The target is a lipocalin-like protein from Bacteroidota.

Target sequence: MNRIYLISLIILLNISCNGFGPVDMSIETENFKISQDELLGKWKMDSFSYKYLSSFKNDSIIIEFKNDSTFILNTSSKLFDNKIDNTTVKGTWKIESFKREKSIILNFKDNISKELQIYKNDKDFQLWHFLSDPDSGERIRFLR

Starting nanobody, numbered sequentially along the chain: EVQLVESGGGLVQAGGSLRLSCVASGIILSDDILAWYRQPPGNERDWVATIFDDVTNYADSVKGRFTVSRDNAKNTLYLQMNSLEPEDTATYYCWDFDNEIWGQGTLVTVSS

The two are predicted to dock like this:
Amino acid sequence: MNRIYLISLIILLNISCNGFGPVDMSIETENFKISQDELLGKWKMDSFSYKYLSSFKNDSIIIEFKNDSTFILNTSSKLFDNKIDNTTVKGTWKIESFKREKSIILNFKDNISKELQIYKNDKDFQLWHFLSDPDSGERIRFLR
Amino acid sequence: EVQLVESGGGLVQAGGSLRLSCVASGIILSDDILAWYRQPPGNERDWVATIFDDVTNYADSVKGRFTVSRDNAKNTLYLQMNSLEPEDTATYYCWDFDNEIWGQGTLVTVSS
């Protein structure tokens, strides 16, 4: 691990599971293929994510992606502003590529759009949303 | 009573076009997540297209050939189908995700 990753690792170790760089060498942000089918199903927000949220609930936070381009989320879009509530919402989703990065675009009611960045760890994917400056490492993560 | 009624189906030659309509009564479509599905003879219902606000999504099999749209003033969902292929033969249904209702369907037959 070089100095750049060590500095990032120290910061991320306080707030993430895999901030060493390589940023862990198995985490890829670009140059991978992904199909819509590989994202289908239920994804659970992990325990790391709760560090940055201003509220809690007993139920796991789950997003389910369906093959009809819809999703169900058991909290509102305020999750992306660090708040959990007791709602369940539906919306649409699509994979977008920008400058070789891949993201899921989530569309909520009232023209609200949010982004989950897609990262690859070997054969698994992780879905991240940074809650503030990415250098802070503050983010939510959906795993399966 | 809440209803969705599809129309515009029929027999068409391969390479042809059709426009399907889905008219709603008892609900307002403009804020809802809406979709078209199709059921080929003897098969399961397959997703075709979804519209939410101005955002559209399409199954890979129809992308570039089909266009979903809506006219809020007429409370109507549309599916413009171009470059039709025999594999597009199916009964087409509209679906409202918010109200969880199906229309009755309209049959599209594409002959080779």

All structures and binding effects here were predicted by computation, and none was measured.

## Variant 1: positions 33 and 97

With Ile33→Phe in CDR1 and Phe97→Ile in CDR3, the nanobody ranked far worse than the starting design, the initial baseline. Ile33 had packed against target Lys90 and Gly91, and Phe97 against target Asp68 and Thr70. The variant had no reliable pose, leaving the cause unclear.

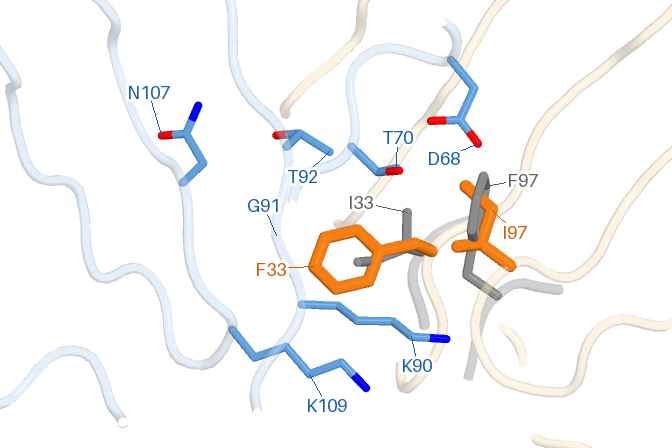
Ile33→Phe and Phe97→Ile near target Asp68, Thr70, Lys90 and Gly91, with old side chains gray, new ones orange and target residues blue. Dashes in these pictures mark polar contacts in a single prediction; only those that persist from model to model count as bonds in the text.

## Variant 2: position 97

Phe97→Asp improved the modelled interface and became the baseline. Aspartate gave up the ring's packing, kept the backbone hydrogen bond to target Lys90 and formed a salt bridge with that lysine, while binder Glu100 lost its own. Binder Asp31 also gained contact with target Lys109. A small polar residue may suit this charged patch, even with target Asp68's like charge nearby.

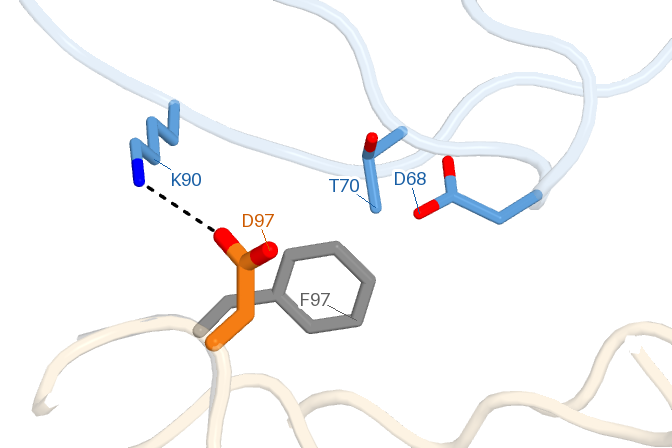
Phe97→Asp beside target Asp68, Thr70 and Lys90.

## Variant 3: positions 33 and 53

Ile33→Val with Asp53→Tyr in CDR2 came out far behind in the prediction. Valine touched target Thr92 instead of Lys90 and Gly91. Tyrosine packed against target Lys109 and kept aspartate's hydrogen bond to the Asp110 backbone, but lost the one to Asn111. Either loss could have mattered.

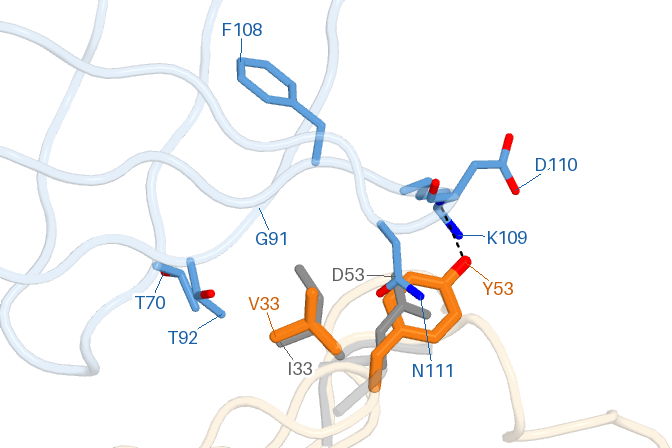
Ile33→Val and Asp53→Tyr with target Gly91, Thr92, Lys109, Asp110 and Asn111.

## Variant 4: position 55

Val55→Tyr in CDR2 ranked worse. Tyrosine retained valine's contact with target Asn107, reached Asn111 and hydrogen-bonded to Ser113. Binder Asp53, however, stopped packing against Asn111, so the large ring may have gained its contacts at a neighbor's expense.

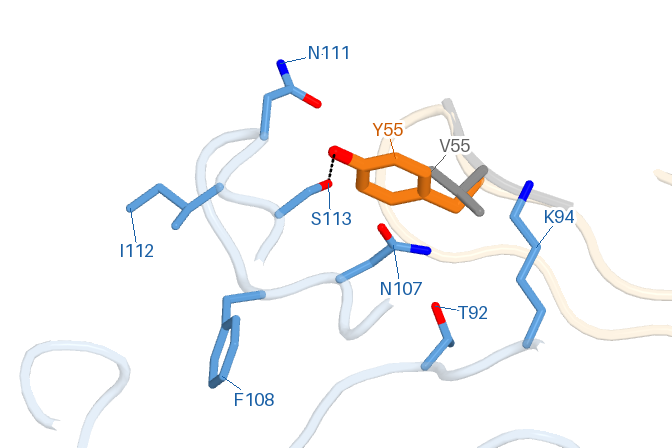
Val55→Tyr near target Asn107, Asn111 and Ser113.

## Variant 5: positions 31 and 57

Asp31→Asn in CDR1 and Asn57→His in CDR2 came out ahead in the prediction, and both entered the baseline. Residue 31 still rested against target Lys109. Where Asn57 had touched only target Ser69, histidine also packed along Thr92, Trp93 and Lys94, hydrogen-bonding to Thr92 and the Trp93 backbone. A ring that can both pack and hydrogen-bond seems well suited to this strand, though the pairing left its share of the gain uncertain.

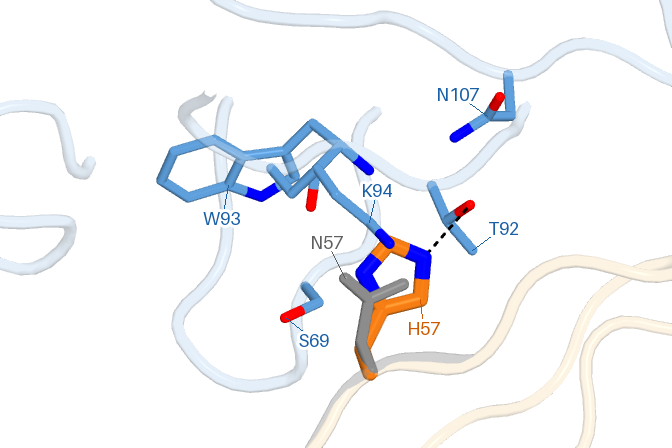
Asn57→His against target Ser69, Thr92, Trp93 and Lys94.

## Variant 6: position 97

Asp97→Ser left the ranking about level, and aspartate stayed in the baseline. Serine kept the backbone hydrogen bond to target Lys90, shedding both the salt bridge and the like-charge encounter with target Asp68. Attraction and repulsion may have roughly cancelled, making a negative charge optional here.

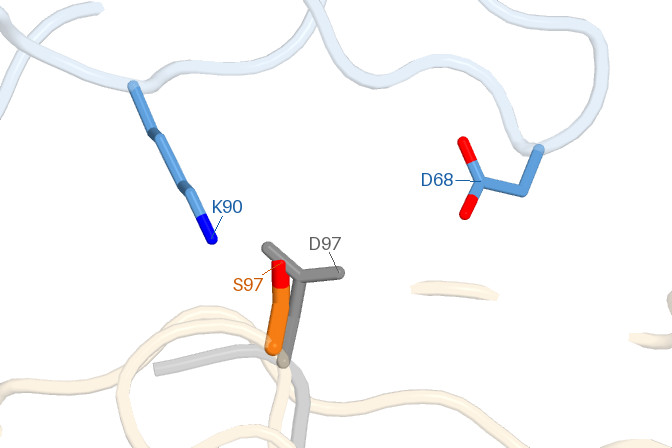
Asp97→Ser between target Asp68 and Lys90.

## Variant 7: position 33

The modelled interface deteriorated sharply with Ile33→Glu, and no dependable pose emerged. Isoleucine had offered a nonpolar surface to target Lys90 and Gly91. Burying a carboxylate there would probably be costly, even beside a lysine.

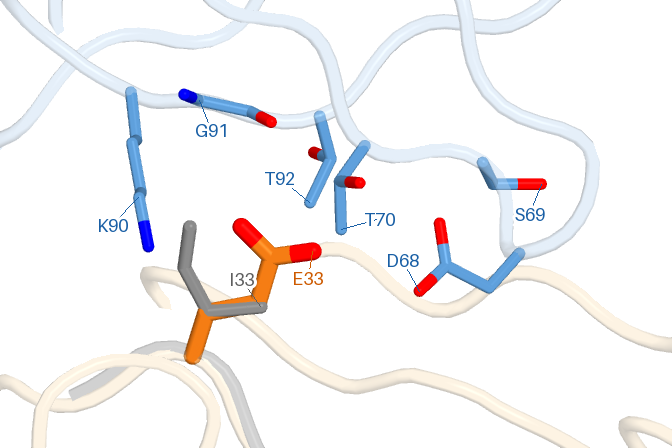
Ile33→Glu, laid onto the baseline's pose, near target Lys90 and Gly91.

## Variant 8: positions 55 and 57

Val55→Ala combined with His57→Asn was far inferior by the score. Alanine still touched target Asn107, although binder Phe52 no longer did. Asparagine contacted target Ser69 and Lys94 but lost histidine's packing and hydrogen bonds at Thr92 and Trp93. That was a plausible cause, though the smaller residue at 55 may have contributed.

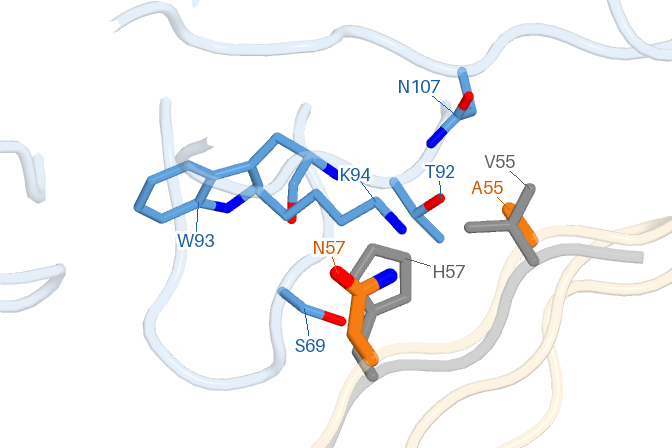
Val55→Ala and His57→Asn with target Ser69, Thr92, Trp93, Lys94 and Asn107.

## Variant 9: positions 50 and 54

Two CDR2 mutations, Thr50→Asn and Asp54→Ser, ranked far worse. Residue 50 still hydrogen-bonded to the target's Asp68 backbone, and residue 54 still only grazed Asn111, so local contacts explained little. Farther away, binder Ile33 shifted from target Lys90 toward Thr92, and binder Asp97 lost its backbone bond to Lys90, suggesting that the nanobody sat differently.

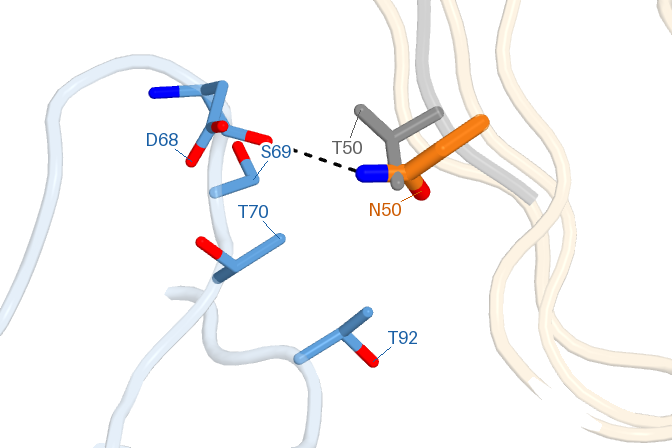
Thr50→Asn near target Asp68, Ser69 and Thr92.

## Variant 10: positions 52 and 100

Phe52→Asp in CDR2 with Glu100→Ile in CDR3 was expected to be a much weaker binder, and yielded no trustworthy pose. Phe52 had covered target Gly91, Thr92 and Asn107 through Lys109, whereas Glu100 had hardly touched Lys90. Putting a charge in that broad packing site was the likelier cause, though it was not tested alone.

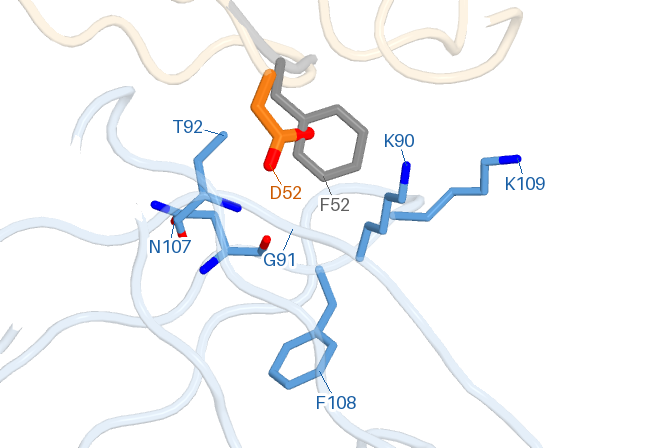
Phe52→Asp, laid onto the baseline's pose, near target Gly91, Thr92, Asn107, Phe108 and Lys109.

## Variant 11: position 33

Ile33→Tyr fell far behind the baseline in the prediction. The model could not place this variant with confidence. Isoleucine's spot against target Lys90 and Gly91 may have had too little room for an aromatic ring.

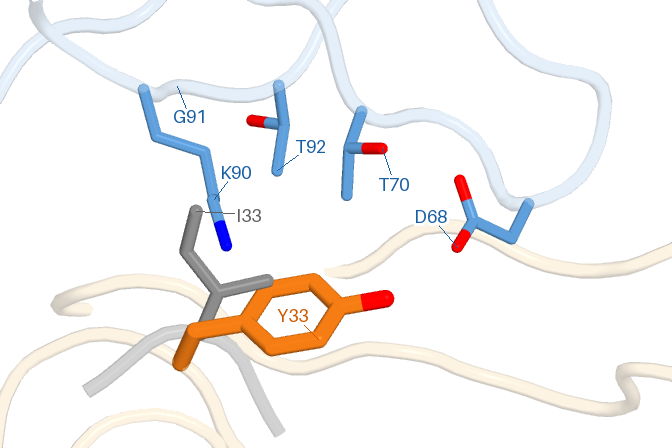
Ile33→Tyr near target Lys90, Gly91 and Thr92.

## Variant 12: positions 33 and 100

Together, Ile33→Leu and Glu100→Trp made the modelled interface deteriorate badly. Leucine left target Lys90 and Gly91 and only brushed Thr70 and Thr92, while tryptophan found no lasting contact. Binder Asp97 also lost its backbone bond to Lys90, and a new salt bridge from binder Asp32 to target Lys109 did not compensate. Leucine is the same size as isoleucine, so branching may matter at 33, although tryptophan could share the blame.

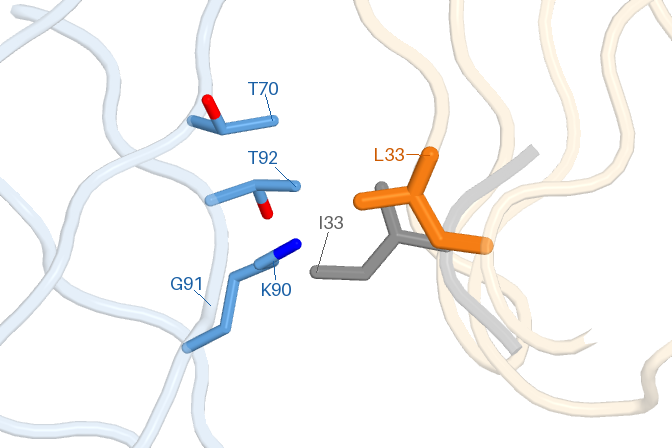
Ile33→Leu among target Thr70, Lys90, Gly91 and Thr92.

## Variant 13: positions 50 and 57

The variant carrying Thr50→Lys and His57→Trp ranked far worse and had no convincing pose. Threonine had hydrogen-bonded to the target's Asp68 backbone, and histidine to Thr92 and Trp93. Both replacements were larger, and either might have crowded these close polar contacts.

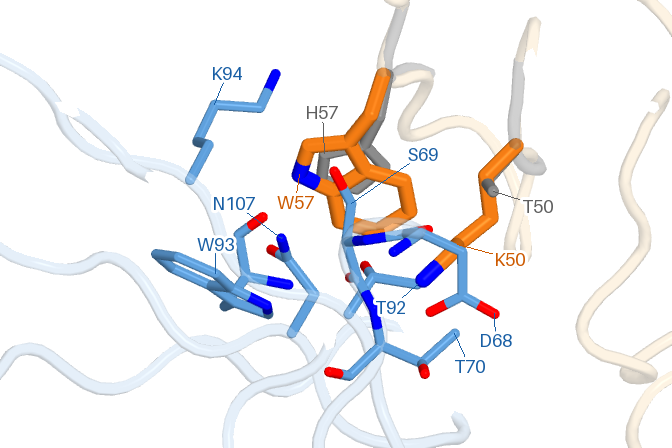
Thr50→Lys and His57→Trp, laid onto the baseline's pose, near target Asp68, Ser69, Thr92 and Trp93.

## Variant 14: positions 52 and 97

Phe52→Pro with Asp97→Glu proved far inferior by the score. Glutamate kept the bonds to target Lys90 and added a salt bridge to Lys66, still close to Asp68. Proline retained only Thr92 from phenylalanine's broad footprint, and neighboring binder Asp53 lost its hold on target Asp110 and Asn111. The disruption in CDR2 probably outweighed any electrostatic gain.

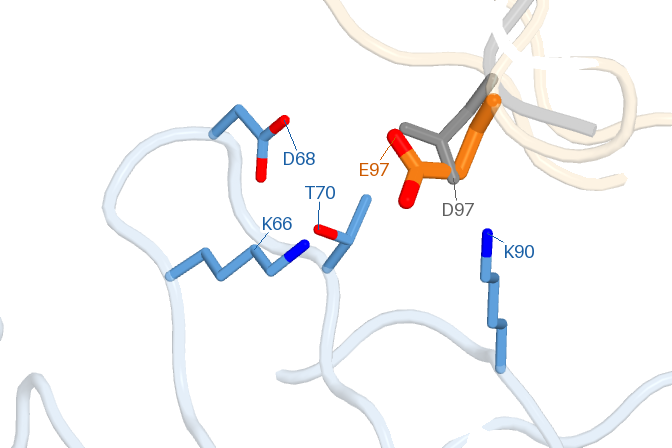
Asp97→Glu with target Lys66, Asp68 and Lys90.

## Variant 15: positions 31 and 50

Asn31→Asp and Thr50→Leu came out behind in the prediction. Aspartate turned a packing contact with target Lys109 into a salt bridge. Leucine, whose side chain cannot hydrogen-bond, traded the link to the target's Asp68 backbone for packing on Thr92. Binder Asp97 lost its backbone bond to Lys90, as it had with asparagine at 50, hinting that threonine helps seat the nanobody.

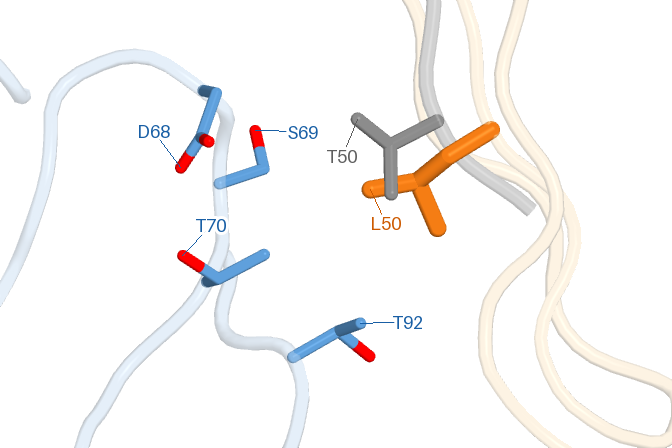
Thr50→Leu near target Asp68 and Thr92.

## Variant 16: position 57

His57→Glu alone was expected to be a far weaker binder. Like asparagine in variant 8, glutamate touched target Ser69 and Lys94 but lost the packing and hydrogen bonds at Thr92 and Trp93. Binder Phe52 again lost contact with target Asn107. This single mutation strengthened the case that histidine's fit along the strand mattered.

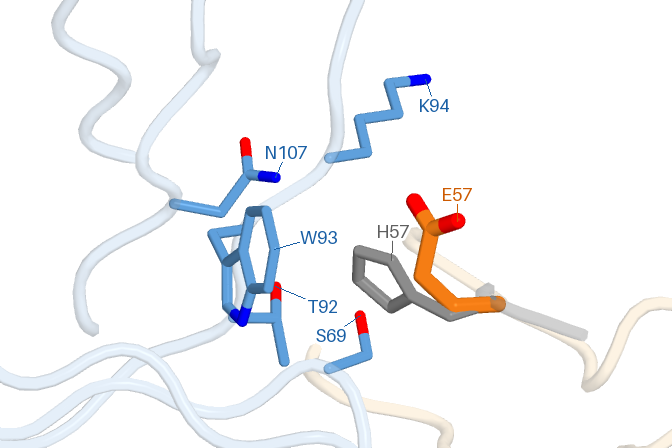
His57→Glu beside target Ser69, Thr92, Trp93 and Lys94.

## Variant 17: positions 31 and 97

With Asn31→Leu and Asp97→Arg, the ranking was far worse and the pose unresolved. Asparagine had rested against target Lys109, and aspartate had paired with Lys90. A long, positive arginine might have been repelled by Lys90 despite the nearby Asp68, but its effect could not be separated from leucine's.

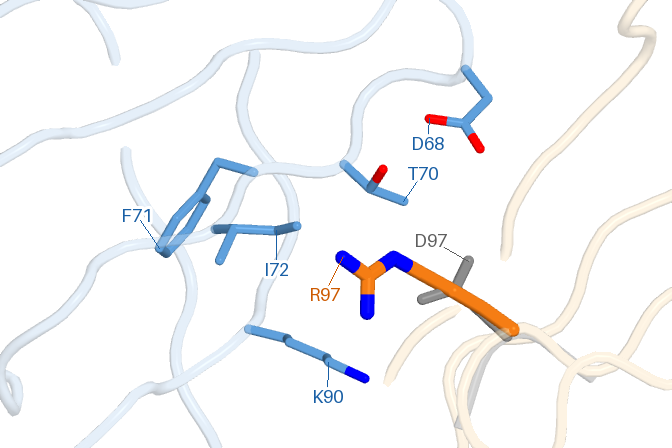
Asp97→Arg near target Asp68, Thr70 and Lys90.

## Variant 18: positions 52 and 53

Phe52→Leu and Asp53→Gln improved the modelled interface, and both were kept. Leucine still packed against target Thr92, Asn107 and Phe108, while releasing Gly91 and Lys109. Glutamine preserved the hydrogen bonds to the Asp110 and Asn111 backbone and packed on Asp110 instead of Asn111. Target Lys109 gained a hydrogen bond from the backbone of binder Asn31 and a salt bridge with binder Asp98. A smaller hydrophobe may have freed that lysine, and removing a negative charge near Asp110 may also have helped.

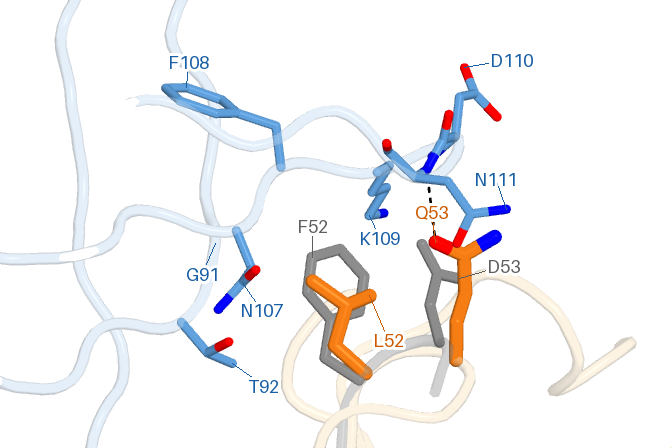
Phe52→Leu and Asp53→Gln with target Thr92, Asn107, Phe108, Lys109, Asp110 and Asn111.

## What the predictions favor

Variant 18 was the best design, ranking far better than the start and with a confidently predicted interface. It carried Asp31→Asn, Phe52→Leu, Asp53→Gln, Asn57→His and Phe97→Asp.

Final sequence: EVQLVESGGGLVQAGGSLRLSCVASGIILSNDILAWYRQPPGNERDWVATILQDVTHYADSVKGRFTVSRDNAKNTLYLQMNSLEPEDTATYYCWDDDNEIWGQGTLVTVSS

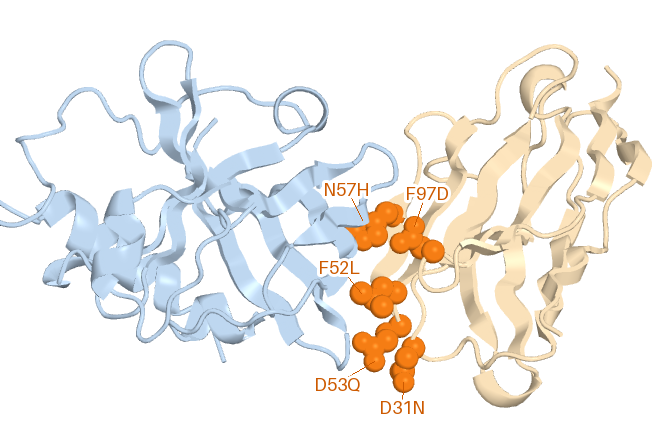
The final complex, with the target pale blue, the nanobody pale orange and side chains that differ from the start as orange spheres.

Along the target's Lys90–Lys94 strand, the predictions favored binder Ile33 for compact nonpolar packing and His57 for packing combined with hydrogen bonds. Every variant that changed Ile33 or replaced His57 ranked far worse, though many carried a second mutation. Against target Thr92, Asn107 and Phe108, they favored a hydrophobic leucine or phenylalanine at binder position 52, with a modest valine at 55.

The target's loops were best met with polar groups: binder Thr50 for the Asp68 backbone and Gln53 for the Asp110–Asn111 backbone. Framework Tyr37 and Trp47 also contacted target Asp68, but were never varied. Binder position 97 did best with a small polar residue, aspartate or serine, whose backbone bonded to target Lys90. In the final model, binder Glu100 also paired with Lys90, while Asn31 and Asp98 held Lys109.

The predictions argued against charge or aromatic bulk at 33, tyrosine at 55 and glutamate at 57. Less certainly, since they came in pairs, they disfavored aspartate or proline at 52, replacements for Thr50 and arginine at 97. Extra salt bridges did not rescue variants that had lost close packing or backbone hydrogen bonds.